# Reshaping a nanobody against LSm3, one swap at a time

The target is U6 snRNA-associated Sm-like protein LSm3: MADEVEQQPTTNTVEEPLDLIRLSLDERIYVKMRNDRELRGRLHAYDQHLNMILGDVEETVTTVEIDEETYEELYKSTKRNIPMLFVRGDGVVLVAPPLRVG

The starting binder is a nanobody (VHH): EVQLVESGGGLVQPGGSLTLSCAASGFTGSIVFQAWYRQAPGKKRELVAGILSGGITTYMDSVKGRFTISRDNAKNSVYLQMNSLRAEDTAVYYCAALEIIDDEEFQYWGQGTLVTVSS

This is the structural model for those sequences.
């Protein structure tokens, strides 16, 4: 298994969500929401409550279905593109910088 | 029903100025974001400027210092003052808004107004 490492300083105070968001302005950002909703988009704006405006957003929503034959839980993901999206800060679970390939 | 109506587009010389207006009506919930987007032929629609309900503004890099977004909160009208226009600013400009009604988000787009910057 390849270890894909983000270069993130572990010794400073830039771990608060607002600090990461400030550094991500006009960059792509990953946002995990409650209800298994994941967002990847360009951060257009934010406020002190972590409310954000994202552009060119890819939304991934994961749902659980029960297979009628095996009775196993199946996880299905649905993706859609959203040109402009308001994100309520109180629904944010996690923010992260975009993944870097290579 | 929500309606966004743009006006103020036209033909202007490089270096000139225009003011775009967006008249808005029909909102019943909370307006969280209002913005101007633009689309040139063969290009993706892109955010030009936006304003959050709390007054925080955002601008694309190429228009900073030249364009100013403003809002009349009483009317929910939005304006874009465009100065020092360049040929690259030629596009159809769209007014856009995001509204929250009962925890659901709705986006609205105007019909667009053409801005042509040419000699």
């Amino acid at each position: 298994m390849a270890d894909e490492v983000e270069q993130q300083p572990t010794t400073n105070t830039v771990e608060e969500p607002l600090d990461l968001i400030r550094l991500s302005l006009d960059e792509r950002i990953y946002v995990k929401m409650r209800n298994d909703r994941e967002l990847r988009g360009r951060l257009h704006a934010y406020d002190q409550h972590l409310n954000m405006i994202l552009g060119d957003v890819e939304e991934t929503v994961t749902t659980v279905e029960i297979d009628e034959e095996t009775y196993e839980e199946l996880y299905k993901s649905t993706k859609r593109n959203i040109p402009m999206l308001f994100v309520r800060g109180d629904g944010v679970v996690l923010v992260a910088p975009p993944l870097r390939v290579g | 029903e929500v309606q966004l109506v743009e006006s103020g587009g036209g033909l202007v010389q490089p270096g000139g100025s225009l003011t775009l207006s967006c008249a808005a009506s029909g909102f019943t919930g909370s307006i969280v974001f209002q913005a101007w987007y633009r689309q040139a032929p063969g290009k993706k629609r892109e955010l030009v400027a936006g304003i959050l309900s709390g007054g925080i503004t955002t601008y694309m890099d190429s228009v900073k210092g030249r364009f100013t977004i403003s809002r009349d909160n009483a009317k929910n009208s939005v304006y874009l003052q465009m100065n020092s226009l360049r040929a690259e600013d030629t596009a159809v400009y769209y007014c856009a808004a995001l509204e929250i009604i009962d925890d659901e988000e709705f986006q609205y787009w105007g019909q667009g107004t053409l801005v042509t910057v040419s000699s």

The nanobody sits on a patch of LSm3 made mostly of β-strands. Target residues I53, M84, L85 and F86 form a hydrophobic surface, which the binder meets with V32 and F33 from CDR1, with A96, L98 and E105 from CDR3, and with Y37 and W109 from the framework. Next door, CDR2 covers the target's H44, A45 and D47. Residues are numbered sequentially along each chain, not by an antibody scheme.

All structures and binding effects here are model predictions, so experiments might tell a different story. Each mutant is made from the best design so far, called the baseline, and compared with it.

## 1. V32L

Swapping V32 in CDR1 for leucine is predicted to be deleterious, so valine stays. Both side chains rest against the target's F86, and the extra carbon finds no new partner. Meanwhile, the binder's E105 loses touch with target L85, which suggests that the longer side chain disturbs the fit of nearby CDR3.

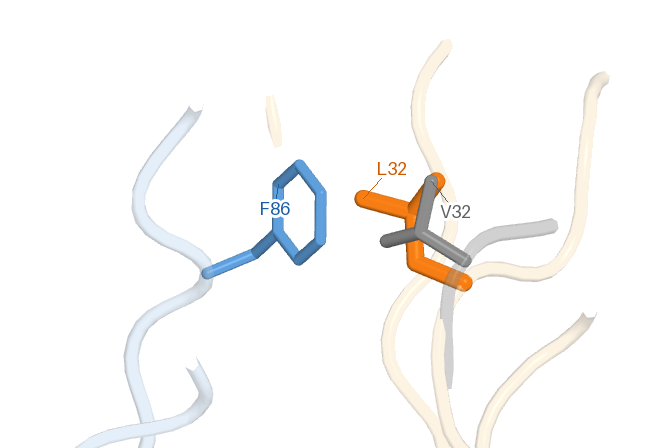
V32L beside target F86, with the old side chain in gray, the new one in orange and the target in blue. The close-ups each come from a single predicted structure, whose polar contacts are dashed; the text counts only contacts that most of the models share.

## 2. L52G

With L52G in CDR2, predicted binding is much weaker, and the swap is dropped. Leucine lies against the target's A45 and I53, whereas the glycine mutant cannot be placed reliably on LSm3. Removing the side chain probably costs hydrophobic contact and may also loosen the loop.

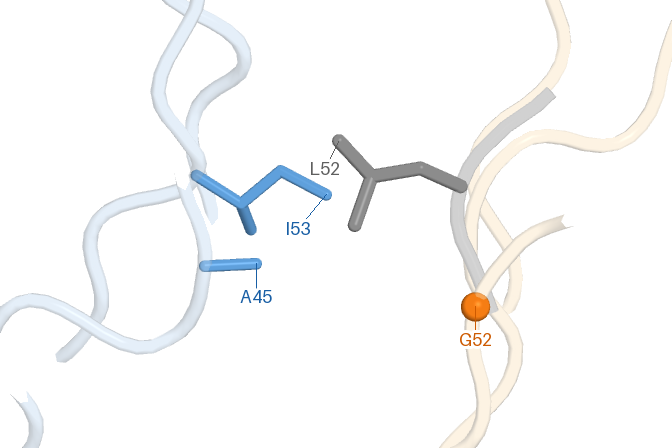
L52G with target residues A45 and I53.

## 3. F33L

The CDR1 swap F33L sharply reduces predicted binding, leaving the baseline as it is. The phenylalanine ring covers target I53 and M84, and with leucine there is no dependable model of the complex. Since leucine is also hydrophobic, the likely problem is the loss of a broad, flat surface.

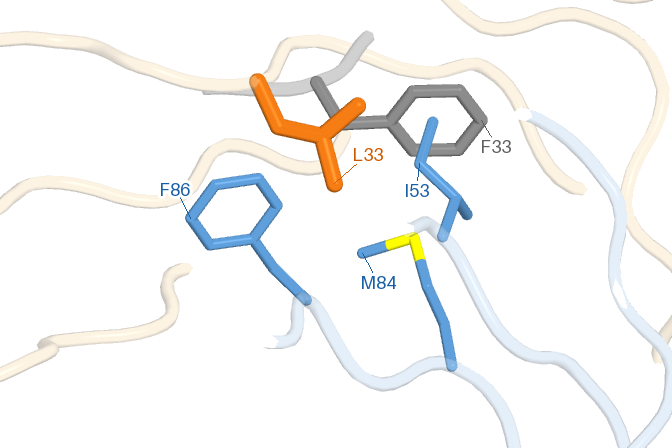
F33L with target residues I53, M84 and F86.

## 4. S30R

S30R, also in CDR1, is predicted to be neutral and is not carried forward. Serine has no consistent contact with the target, while arginine brings its positive charge near that of target R88. Elsewhere, the binder's I100 picks up target F86. A little repulsion and a little extra packing may cancel, or both may simply matter little.

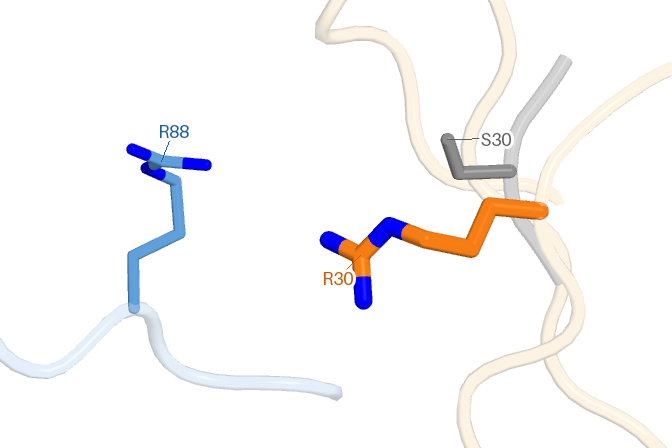
S30R with target residue R88.

## 5. E105F

Replacing E105 in CDR3 with phenylalanine makes predicted binding weaker, so the baseline keeps glutamate. That residue leans on target L85 and F86 and also hydrogen-bonds to the F86 backbone. An aromatic ring might seem a natural match for such greasy neighbours, but the mutant has no well-defined binding mode. The polar interaction may be worth more than added hydrophobic surface.

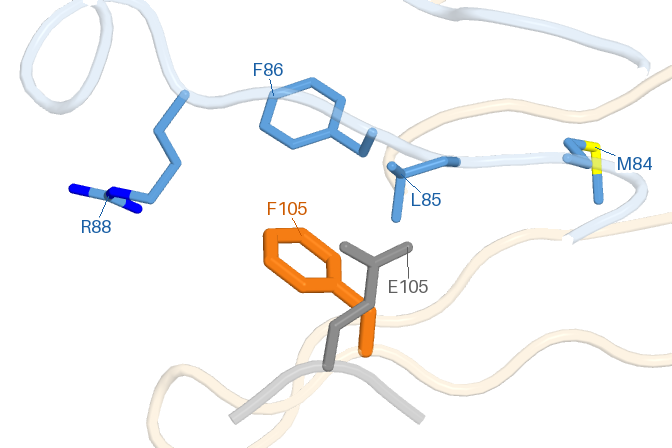
E105F with target residues M84, L85, F86 and R88.

## 6. T57L

T57L in CDR2 is predicted to be beneficial, and this mutant becomes the baseline. Neither threonine nor leucine makes lasting contact with LSm3, so direct contacts do not explain the gain.

The differences appear elsewhere in the binder: Y37 forms a hydrogen bond to target H44, L52 reaches target Y46, and I100 meets target F86. One possibility is that the swap adjusts how CDR2 sits, and with it the seating of the whole nanobody.

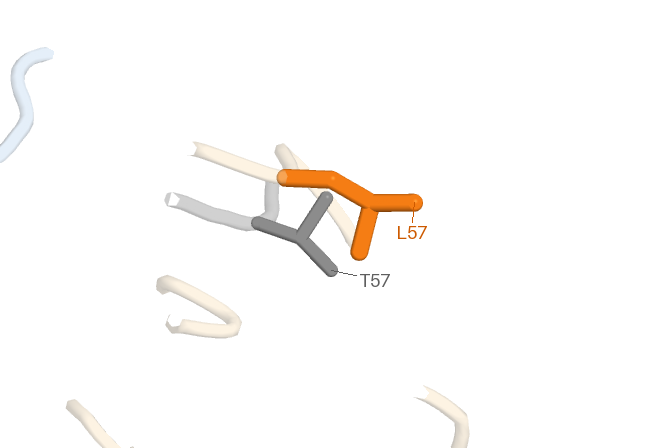
T57L, with no target residue close enough to be drawn.

## 7. L52I

When L52 becomes isoleucine, predicted binding is reduced, and leucine is retained. In this baseline it touches target Y46 and I53, but isoleucine reaches only A45. The side chains have the same atoms, so shape is the probable cause. Isoleucine branches right beside the backbone, while leucine carries its bulk farther out, where this surface seems to need it.

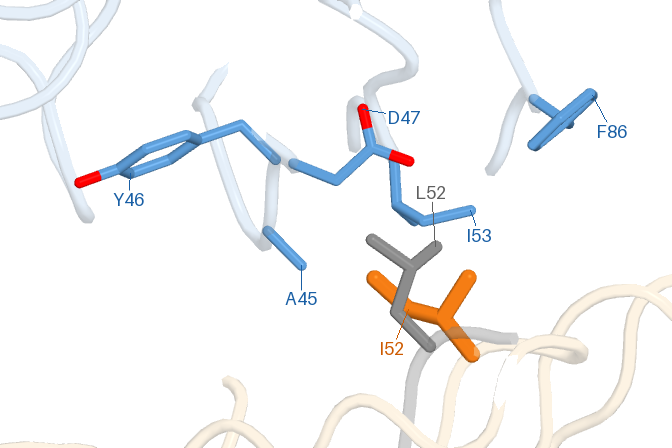
L52I with target residues A45, Y46, D47, I53 and F86.

## 8. L98I

The same exchange in CDR3, L98I, gives stronger predicted binding and joins T57L in the baseline. Isoleucine gives up leucine's contact with target I53 but stays against M84, L85 and F86. Around it, the binder's L52 gains target F86 as I100 lets go of that ring, and the binder's Q107 settles on target M84.

The earlier branch may fit this strand more snugly and let its neighbours close in. Whether leucine or isoleucine works better evidently depends on the position.

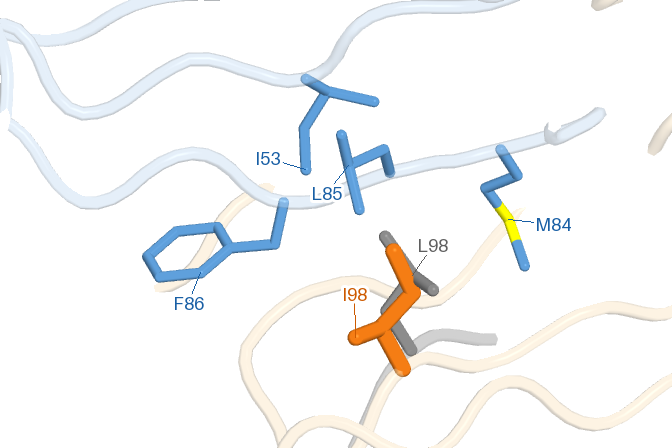
L98I with target residues I53, M84, L85 and F86.

## 9. A96V

A96V, at the base of CDR3, is predicted to be strongly deleterious, so alanine remains. Its methyl group sits against target M84, yet the larger valine hardly grazes that residue. Other binder contacts go too: Y37 with target H44, I98 with target L85, and the hydrogen bond from E105 to the target's F86 backbone. A bigger residue making less contact suggests a space too tight for it, with the surfaces shifting apart.

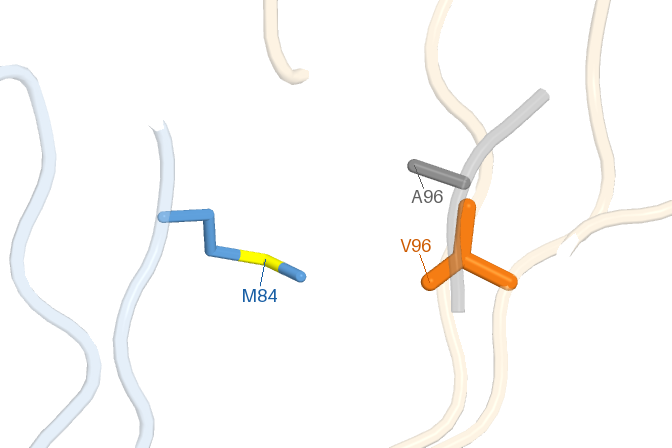
A96V with target residue M84.

## 10. F33W

With F33W, predicted binding is improved, and tryptophan enters the baseline. It preserves phenylalanine's contacts with target I53 and M84 and extends to A45. This agrees with the F33L result, as the position appears to have room for a large aromatic face that spans more of the hydrophobic patch.

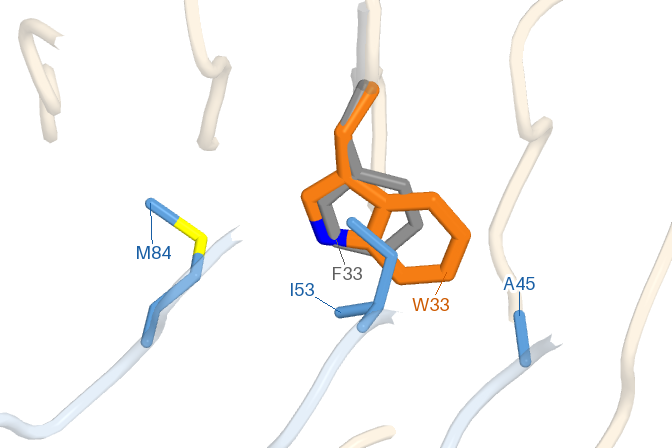
F33W with target residues A45, I53 and M84.

## 11. I98Y

Changing I98 to tyrosine weakens predicted binding, and the mutant is set aside. Tyrosine touches target M84, L85 and F86 just as isoleucine does, but its neighbours rearrange. The binder's L52 and E105 both come off F86, and E105 also loses its backbone hydrogen bond, although binder I100 gains contact with F86. The bulky ring probably crowds out more useful interactions.

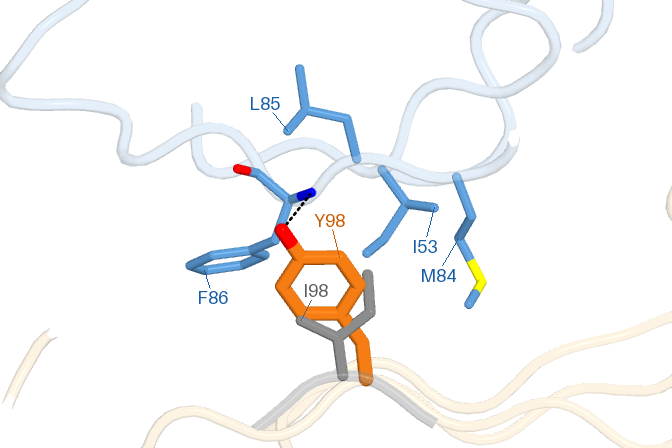
I98Y with target residues I53, M84, L85 and F86.

## 12. E105Y

E105Y is predicted to be deleterious and is not kept. Tyrosine still lies against target F86 and adds contact with R88, but the hydrogen bond to the F86 backbone disappears. Its hydroxyl, at the far end of a rigid ring, is presumably in the wrong place to stand in for glutamate.

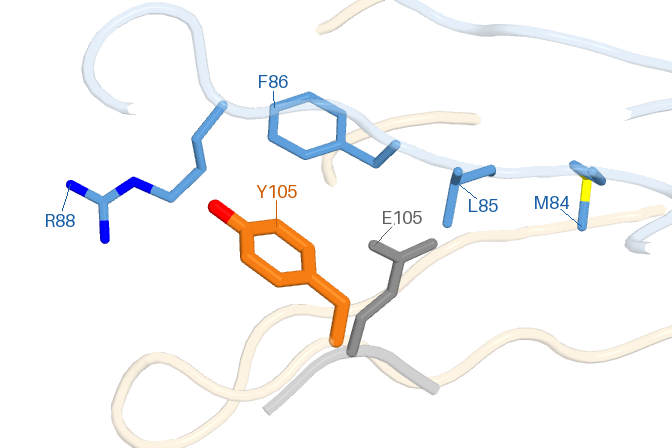
E105Y with target residues M84, L85, F86 and R88.

## 13. Q107V

For Q107V in CDR3, predicted binding is weaker, so glutamine stays. In the current baseline it both touches target M84 and hydrogen-bonds to that residue's backbone. Valine keeps only the packing. As at binder position 105, a polar link to the target strand seems to supply something that hydrophobic contact cannot.

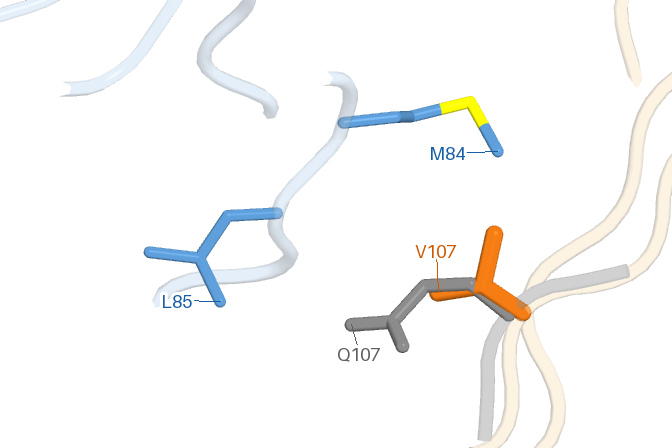
Q107V with target residues M84 and L85.

## 14. E105F

E105F, now made on a baseline carrying F33W, T57L and L98I, again reduces predicted binding and is discarded. This time the model shows where the ring goes: against target F86 and R88, without the hydrogen bond that glutamate makes to the F86 backbone. Tyrosine behaves the same way, which strengthens the case that this bond matters.

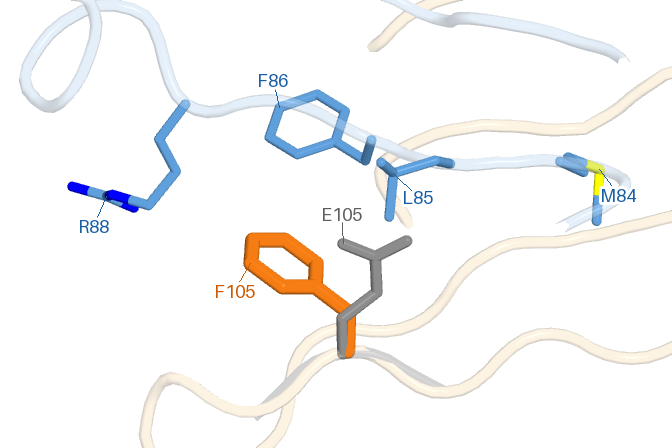
E105F with target residues M84, L85, F86 and R88.

## 15. L52V

Shortening L52 to valine leaves predicted binding weaker, and the baseline holds. Leucine by now reaches across target A45, Y46, D47, I53 and F86, whereas valine only brushes A45.

The rest of the binder shifts as well. W33 trades target M84 for H44, T58 loses its packing against target A45, and I100 and W109 pick up target F86 and P83, respectively. Like glycine and isoleucine, valine apparently cannot fill the space that leucine occupies.

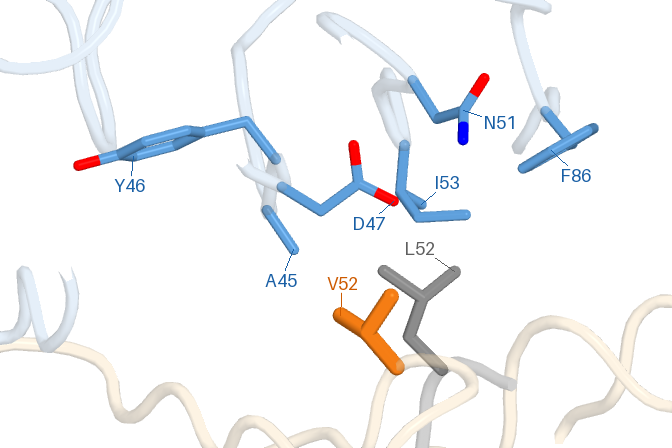
L52V with target residues A45, Y46, D47, N51, I53 and F86.

## 16. W33L

The W33L swap is predicted to be highly deleterious, so tryptophan keeps its place. Where the indole ring spans target A45, I53 and M84, leucine holds only I53. The binder's L52 also loses target D47 and F86, hinting that the large ring helps to seat CDR2 as well as making its own contacts.

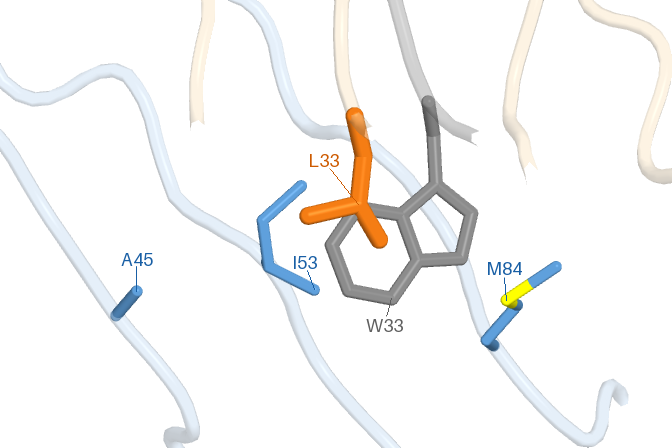
W33L with target residues A45, I53 and M84.

## 17. I98K

With lysine in place of I98, predicted binding is greatly reduced, and the swap is rejected. Isoleucine nestles against target M84, L85 and F86, while the lysine mutant yields no trustworthy bound arrangement. The likely reason is the cost of taking a charged group out of water and burying it among nonpolar side chains.

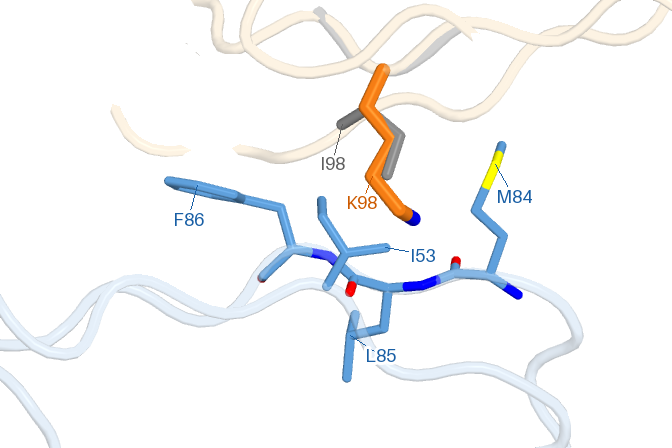
I98K laid onto the baseline's pose, with target residues I53, M84, L85 and F86.

## What LSm3 wants from a binder

The best design carries F33W, T57L and L98I. Its predicted binding is much stronger than that of the starting nanobody, and its interface is modelled with confidence.

Its sequence is: EVQLVESGGGLVQPGGSLTLSCAASGFTGSIVWQAWYRQAPGKKRELVAGILSGGILTYMDSVKGRFTISRDNAKNSVYLQMNSLRAEDTAVYYCAAIEIIDDEEFQYWGQGTLVTVSS

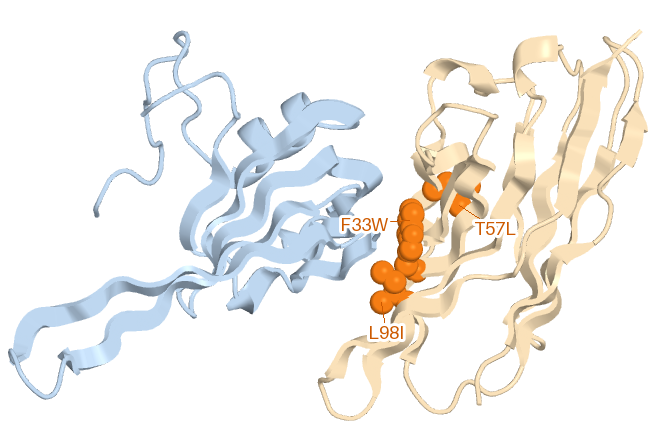
The final complex, with LSm3 in pale blue, the nanobody in pale orange and the side chains changed by F33W, T57L and L98I as orange spheres.

The predictions favor a closely fitted hydrophobic core over the target's A45, I53 and M84 to F86, carried by binder positions 33, 52, 96 and 98. Among the residues tried, position 33 does best with a large aromatic, especially tryptophan. Position 52 needs the reach of leucine, 96 the small size of alanine, and 98 the compact branching of isoleucine.

Beside that core, they favor glutamate at binder position 105 and glutamine at 107, which hydrogen-bond to the target backbone at F86 and M84. Leucine is preferred to threonine at binder position 57, though its benefit appears to be indirect.

The binder swaps to avoid, according to these predictions, are those that shrink 33 or 52, branch close to the backbone at 52, add bulk at 32, 96 or 98, or bury a charge at 98. Trading the backbone hydrogen bonds at 105 and 107 for greasier side chains is also expected to weaken binding, even beside such a hydrophobic patch.